User: What surface does this nanobody cover on its target, an Fe-S oxidoreductase from Leucobacter ruminantium?

Target sequence, possibly a single domain: MQLGSRWAAGAEPHRAVPPQLHRLIAEQEAAHPDAASWTLTWLEGRPRCALDDLVIVTLDGAGLAIVESESESSEDDWLD

Starting nanobody: EVQLVESGGGLVQAGGSLRLSCVASGITVSNYKMAWYRQPPGNERDWVATIWGDLLVYADSVKGRFTVSRDNAKNTLYLQMNSLEPEDTATYYCWDALNKIWGQGTLVTVSS

Computed backbone of the complex, before any changes:
Amino acid sequence: MQLGSRWAAGAEPHRAVPPQLHRLIAEQEAAHPDAASWTLTWLEGRPRCALDDLVIVTLDGAGLAIVESESESSEDDWLD
Amino acid sequence: EVQLVESGGGLVQAGGSLRLSCVASGITVSNYKMAWYRQPPGNERDWVATIWGDLLVYADSVKGRFTVSRDNAKNTLYLQMNSLEPEDTATYYCWDALNKIWGQGTLVTVSS
């Protein structure tokens, strides 16, 4: 039963993570040194590596590694 | 127990060079994702560079001027800093990404 694979931030990525994502994964870990874990899921055959609730590292339609912002432009809840 | 000890900091004039060292114990640096950070006076800690196996990644602000490397026989990471600018003044830290371990830092002061 594996809805998504999970590994500690800073560890070697799960073996199912394509190697072309490794650079951006390392960059995002460096940008978020206190982040705890990655979760690998799949959308339409594309891997999605989420670092906690902060960012997603994935492949675009051309097979290039990209970082998707979580909804940073949306509020973290207008109910301050 | 993992320990990281930085050294090599000091006072250097703008345009100069300096090499920092990070000696590790309790881990083998070649097996771990390791990084350099720096904390300018009165500011937050900023990422500088990461080394993991053959992967080397640099912050834009230091690309072309700084080089990270390691000596596996000495279990030591290096940061070679060239073309230093006053803005590079900071305490530099070595970091172990998996264990979340920081060194104590080494101070670099770049004077004009």
């Amino acid at each position: 039963m594996q809805l998504g694979s999970r590994w500690a931030a800073g560890a070697e990525p799960h073996r199912a993570v394509p190697p072309q994502l490794h650079r951006l994964i390392a960059e995002q870990e460096a940008a978020h040194p206190d982040a705890a874990s990655w979760t690998l899921t799949w959308l339409e055959g594309r891997p999605r590596c989420a670092l906690d609730d902060l960012v997603i590292v994935t492949l675009d339609g051309a097979g290039l590694a990209i970082v998707e912002s979580e909804s940073e432009s949306s509020e973290d809840d207008w109910l301050d | 127990e993992v320990q990281l000890v930085e050294s090599g900091g000091g006072l250097v004039q703008a345009g100069g060079s300096l090499r920092l060292s990070c000696v590790a114990s309790g881990i083998t640096v070649s097996n771990y994702k390791m990084a350099w950070y720096r904390q300018p006076p009165g500011n937050e800690r900023d990422w500088v560079a990461t080394i993991w196996g053959d992967l080397l990644v640099y912050a834009d602000s230091v690309k072309g001027r700084f080089t990270v490397s390691r000596d596996n026989a000495k279990n030591t990471l290096y940061l070679q800093m060239n073309s230093l600018e006053p803005e590079d003044t900071a305490t530099y830290y070595c970091w172990d990404a998996l264990n979340k371990i920081w060194g104590q830092g080494t101070l670099v002061t770049v004077s004009s």

Advisor: It covers a helical stretch, roughly target H22 to A31, and the loops on either side. The structures and binding effects here are model predictions, so experiments might show something different. Numbering is sequential along each chain, with no antibody scheme.

Along the helix, binder K33 in CDR1 touches target A26 and forms a salt bridge with E29. Framework Y37 and W47 meet target A30, while CDR2 residues L55 and V57 lie against target R23. Also in CDR2, W52 spans target E12, P13 and H22. In CDR3, W95 rests on target P33, L98 covers target G10 and A11, and K100 hydrogen-bonds to the target backbone at A9 and A35.

User: Is binding lower or higher after L56->S + L98->F?

Advisor: Much lower, by prediction. Binder L56 in CDR2 only grazes target R23, whereas L98 sits against target G10 and A11. With a small polar serine and a bulky ring in their places, the nanobody cannot be placed reliably, so there are no new contacts to interpret. The starting design remains the running best.

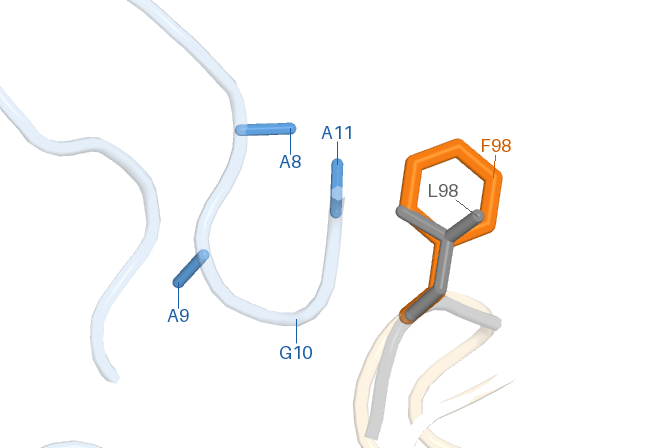
Binder L98->F beside target A8 to A11, with the old side chain gray, the new one orange and target residues blue. Dashes in these pictures mark polar contacts in a single prediction; only those that persist from model to model count as bonds in the text.

User: If W95->L + L98->I were made, would binding suffer?

Advisor: Yes, predicted binding suffers badly, and the pair is dropped. These changes remove the broad ring over target P33 and put a differently branched side chain by target G10 and A11. No dependable pose emerges, and either change could be responsible.

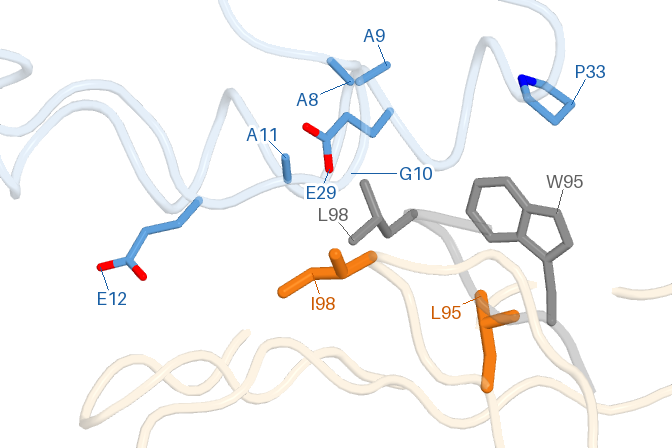
Binder W95->L + L98->I with target A8 to E12, E29 and P33.

User: Does K33->M strengthen the binder's hold?

Advisor: No, modelled binding gets weaker. Methionine keeps lysine's contact with target A26 and E29 and adds G10, but cannot form the salt bridge. Binder W52 gains target I25 and A26, while binder K100 trades its backbone bond from target A9 to P33. The lost charge pairing may outweigh the gains. The starting design stays.

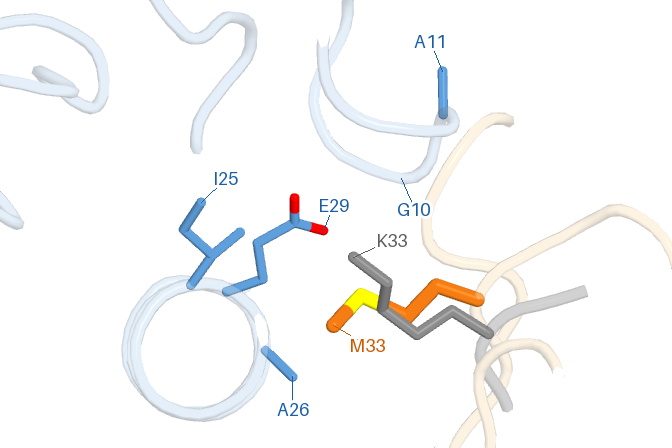
Binder K33->M among target G10, A11, I25, A26 and E29.

User: Is K33->R + W52->Y expected to keep, gain or lose binding?

Advisor: It is likely to lose a great deal. Arginine preserves the charge that pairs with target E29, and tyrosine offers a smaller ring where tryptophan meets target E12, P13 and H22. Conservative as both seem, the binding arrangement becomes uncertain, and neither is kept.

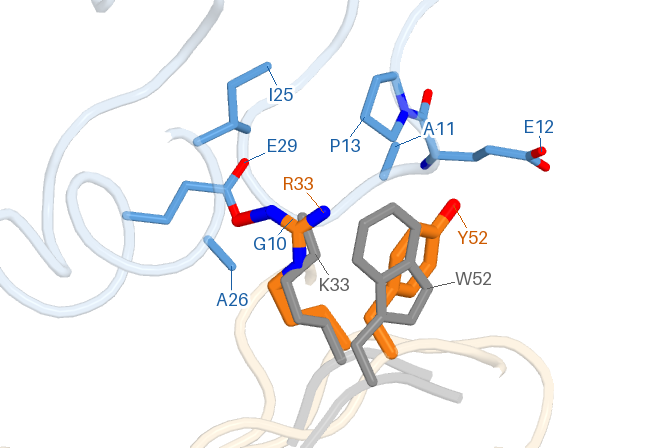
Binder K33->R + W52->Y near target G10 to P13, A26 and E29.

User: Is binding lower or higher with W52->Y + L98->T?

Advisor: Far lower in the predictions, so the running best stands. Both changes shrink side chains that cover the target loop from G10 to P13, and both add a hydroxyl. Lost nonpolar contact is a plausible cause, though there is no trustworthy pose to confirm it.

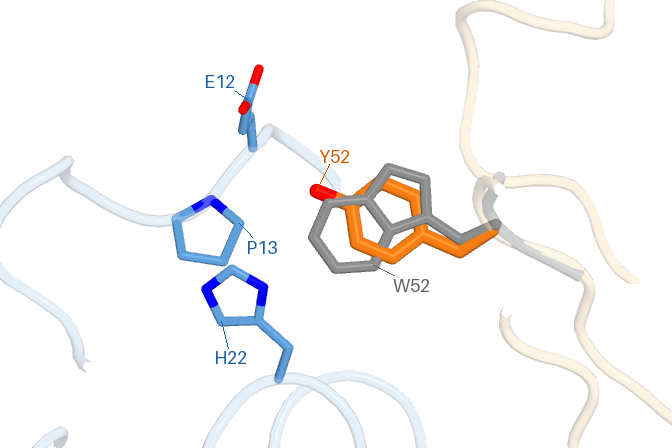
Binder W52->Y with target E12, P13 and H22.

User: Would binding suffer with L56->F + L98->D?

Advisor: Yes, it is expected to suffer severely, and both are discarded. A ring replaces the leucine near target R23, and a carboxylate replaces the one on target G10 and A11. Burying a charge there could be costly, but without a settled pose the cause remains open.

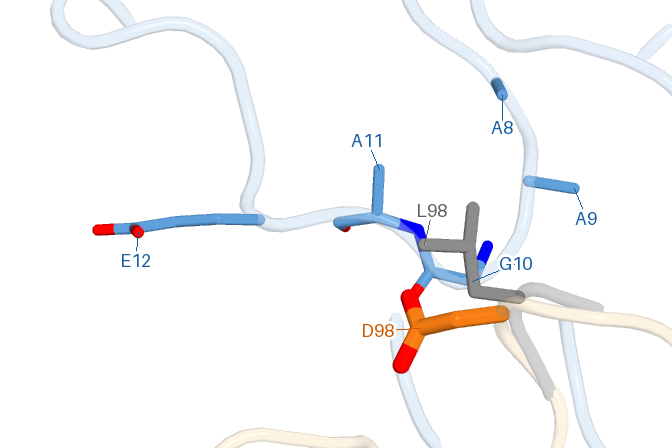
Binder L98->D, laid onto the earlier design's pose, beside target A8 to E12.

User: Does W52->K strengthen the hold on the target?

Advisor: No, computed binding gets much weaker, and the nanobody has no convincing placement. A flexible, positive chain replaces the ring against target E12, P13 and H22. This design may depend on that ring, or may poorly accommodate another lysine near binder K33. The starting design carries on.

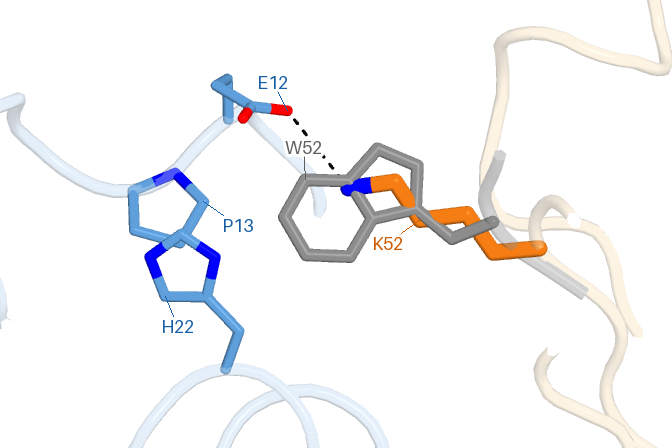
Binder W52->K alongside target E12, P13 and H22.

User: Should I expect K33->M + T50->I to keep, gain or lose binding?

Advisor: It is likely to gain substantially, and it becomes the running best. Binder T50 in CDR2 only skims target A26 and A30, whereas isoleucine settles against both and E27. Binder M33 gives up the salt bridge but touches target A26, E29 and A30. Framework W47 and W102 gain target E27 and P33 respectively, though binder K100 loses its bond to target A9.

The helix's alanines plausibly suit larger nonpolar partners. Since K33->M alone is unfavorable, T50->I makes the difference, at least alongside methionine.

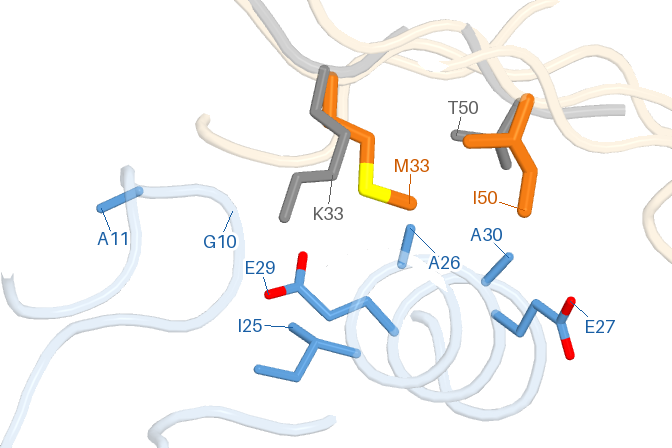
Binder K33->M + T50->I with target A26, E27, E29 and A30.

User: Is binding lower or higher after adding A97->T?

Advisor: Lower, according to the predictions, so alanine stays. Binder A97 in CDR3 lightly brushes target A9, G10 and E29. Threonine makes fuller contact with the latter two, and binder K100 gains a bond to the backbone of target P33. These added contacts do not explain the decline.

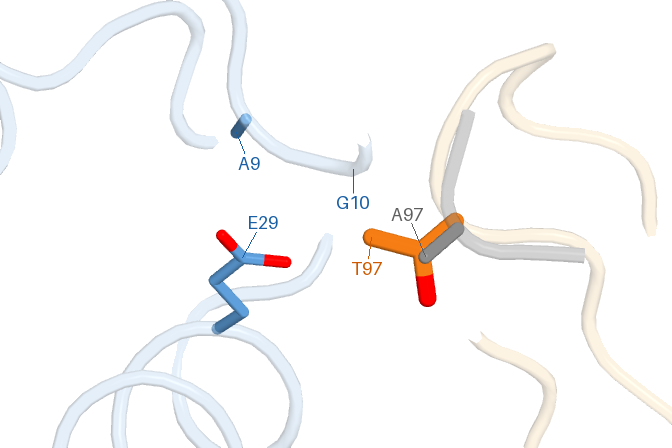
Binder A97->T next to target A9, G10 and E29.

User: If L55->H + L98->R were made, would binding suffer?

Advisor: Yes, modelled binding falls sharply. Binder L55 leans on target R23, but histidine merely grazes H22. Binder L98 covers target G10 and A11, but arginine scarcely reaches G10. Both polar replacements seem to fit less snugly, and the leucines are retained.

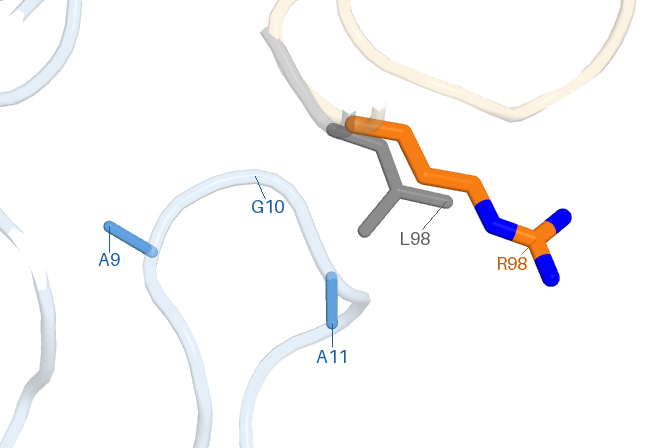
Binder L98->R beside target A9, G10 and A11.

User: Does W52->K strengthen the hold of the current running best?

Advisor: Yes, it strengthens predicted binding and is carried forward. Tryptophan here lies against target E12 and P13. Lysine instead touches target G10 and A11, hydrogen-bonds to the A11 backbone and forms a salt bridge with E29. Binder M33 shifts its contact from target A26 to G10, adding a backbone-to-backbone bond, while binder L55 and L98 lose target R23 and G10 respectively.

The same change is strongly unfavorable in the starting design. A reasonable inference is that replacing binder K33 frees target E29 for K52, although binder I50 also differs between those backgrounds.

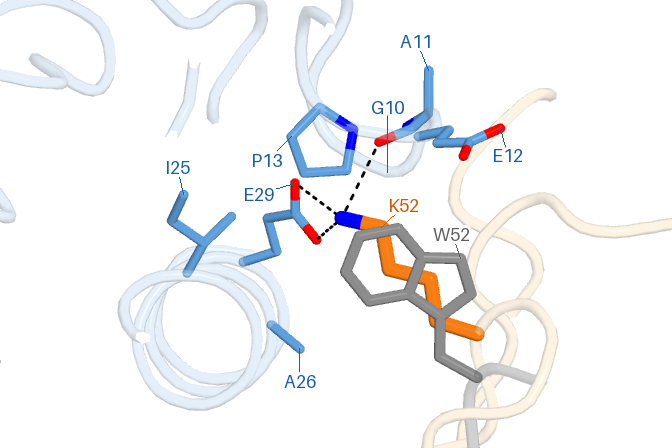
Binder W52->K among target G10 to P13, A26 and E29.

User: Is M33->N + I50->R expected to keep, gain or lose binding?

Advisor: It is likely to lose heavily, and is set aside. Asparagine bonds to the backbone of target G10, while arginine bonds to that of A26 and pairs with E29. Yet both positions give up their nonpolar contact with target A30. The polar links may not repay that loss and the cost of shedding water.

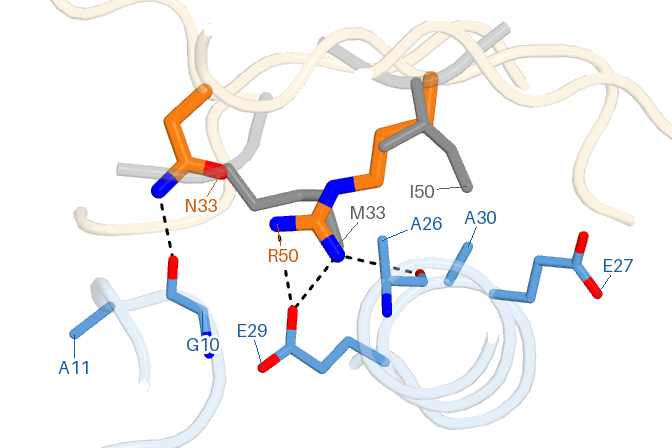
Binder M33->N + I50->R with target G10, A26, E29 and A30.

User: Is binding lower or higher after K52->H + L56->D?

Advisor: Much lower, as computed, so neither is adopted. Histidine bonds to the target backbone at G10 and A11 but lacks lysine's salt bridge with E29. Aspartate, like leucine, hardly meets target R23. Losing the bridge to a shorter, mostly neutral side chain is a plausible cause, though this round does not isolate it.

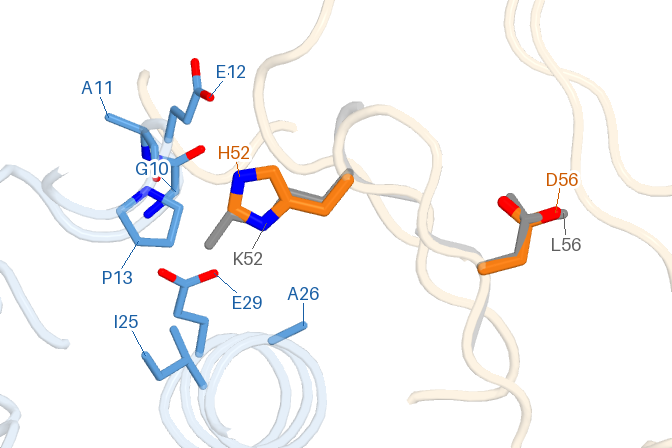
Binder K52->H + L56->D with target G10 to P13 and E29.

User: Would L56->T + K100->E make binding suffer?

Advisor: No, it is predicted to hold steady, and the running best is unchanged. Glutamate loses lysine's bond to the backbone of target A35 and finds no lasting partner. Meanwhile, binder position 56 goes from grazing target R23 to bonding with it through its own backbone. Binder L55 regains that arginine, and the like charge of binder K63 is no longer close to it. Gains and losses may cancel.

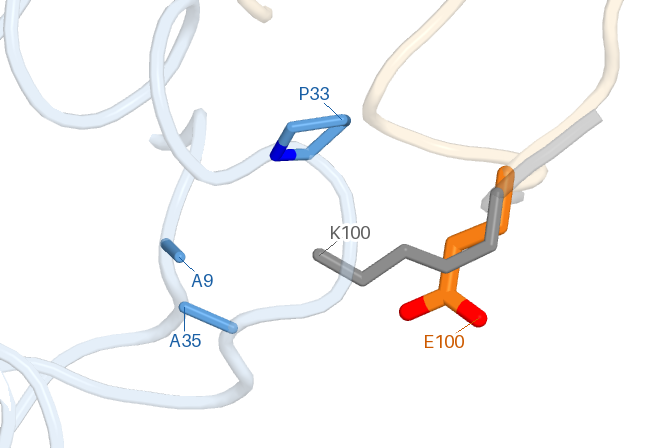
Binder K100->E near target A9, P33 and A35.

User: Does M33->R + K52->R tighten the binder's hold?

Advisor: No, expected binding stays roughly where it is, and the pair is not carried forward. Binder R33 leaves methionine's helix contacts for the target loop at G10 to E12, bonding to its backbone. Binder R52 leaves that loop for target A26 but preserves the E29 salt bridge. The two positions appear to exchange some duties, which may be why both can be positive here.

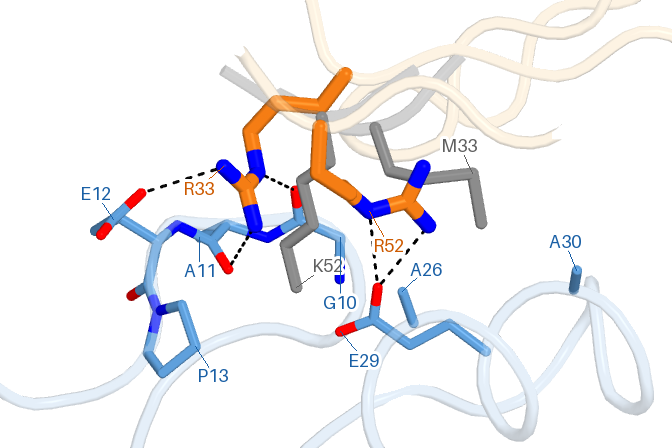
Binder M33->R + K52->R amid target G10 to P13, A26, E29 and A30.

User: Would you expect N31->L + Y32->L to keep, gain or lose binding?

Advisor: It is likely to gain, and this CDR1 pair joins the running best. Binder position 31 has no stable target contact before or after, while L32 extends tyrosine's contact with target A11 to E12. Binder M33, L55 and W95 pick up target A26, R23 and A30 respectively, though M33 loses its backbone bond to target G10. The nanobody may seat better overall, but neither change can be credited alone.

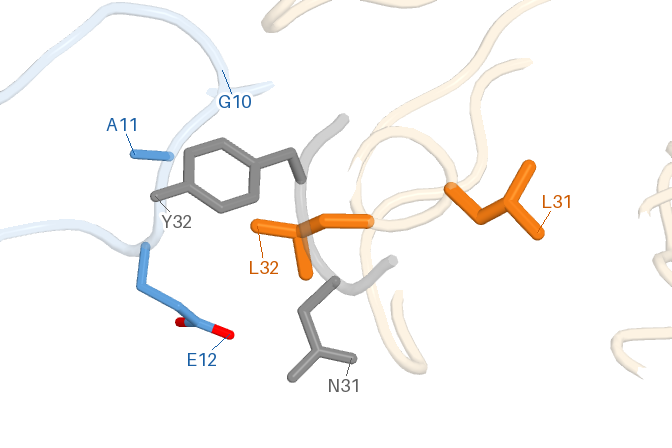
Binder N31->L + Y32->L with target G10, A11 and E12.

User: Is binding lower or higher after M33->V + L98->Q?

Advisor: Far lower, the predictions say, and neither is kept. Methionine spans target G10, A26, E29 and A30, whereas the shorter valine only brushes G10. Glutamine keeps none of leucine's steady contact with target G10 and A11. Binder L32 and W95 also lose target A11 and A30 respectively. A new bond from binder K100 to the backbone of target P33 apparently cannot compensate.

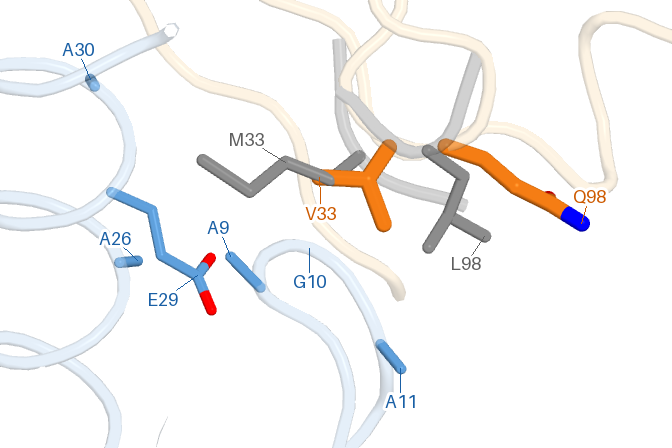
Binder M33->V + L98->Q with target A9 to A11, A26, E29 and A30.

User: Which design comes out best overall?

Advisor: The one carrying N31->L + Y32->L + K33->M + T50->I + W52->K. Its predicted binding is far better than the starting design's, and its interface is modelled with confidence.

Final sequence: EVQLVESGGGLVQAGGSLRLSCVASGITVSLLMMAWYRQPPGNERDWVAIIKGDLLVYADSVKGRFTVSRDNAKNTLYLQMNSLEPEDTATYYCWDALNKIWGQGTLVTVSS

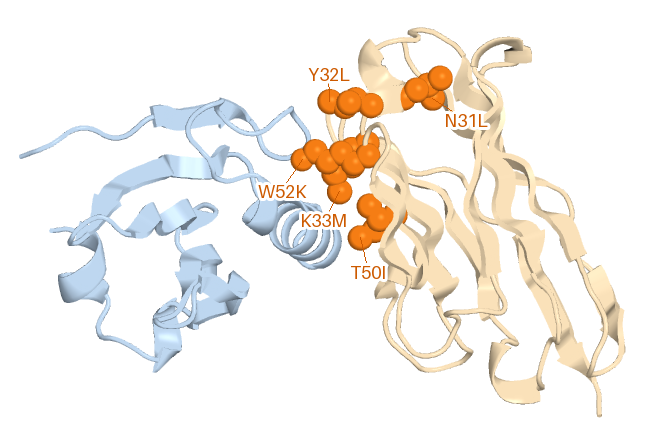
The whole final complex, with the target pale blue, the binder pale orange and side chains that differ from the start as orange spheres.

User: What does this target want from a binder?

Advisor: The predictions favor nonpolar cover over target A26 and A30, supplied by binder M33 and I50, with aromatic Y37, W47 and W95 around the latter alanine. They also favor a long, positive partner for target E29. With M33 and I50 present, binder K52 fills that role and also bonds to the backbone of target A11.

Around this core, the favored design sets leucines 32 and 98 against the target's G10 to E12 loop, L55 and V57 against target R23, and tryptophans 95 and 102 against target P33.

The predictions argue against trading the cover on the helix for polar bonds, enlarging binder A97 to threonine, or introducing K52 while the binder still has K33 and T50. Every variant replacing binder L98 also fares far worse, though always with a second change, so leucine is the safest choice there.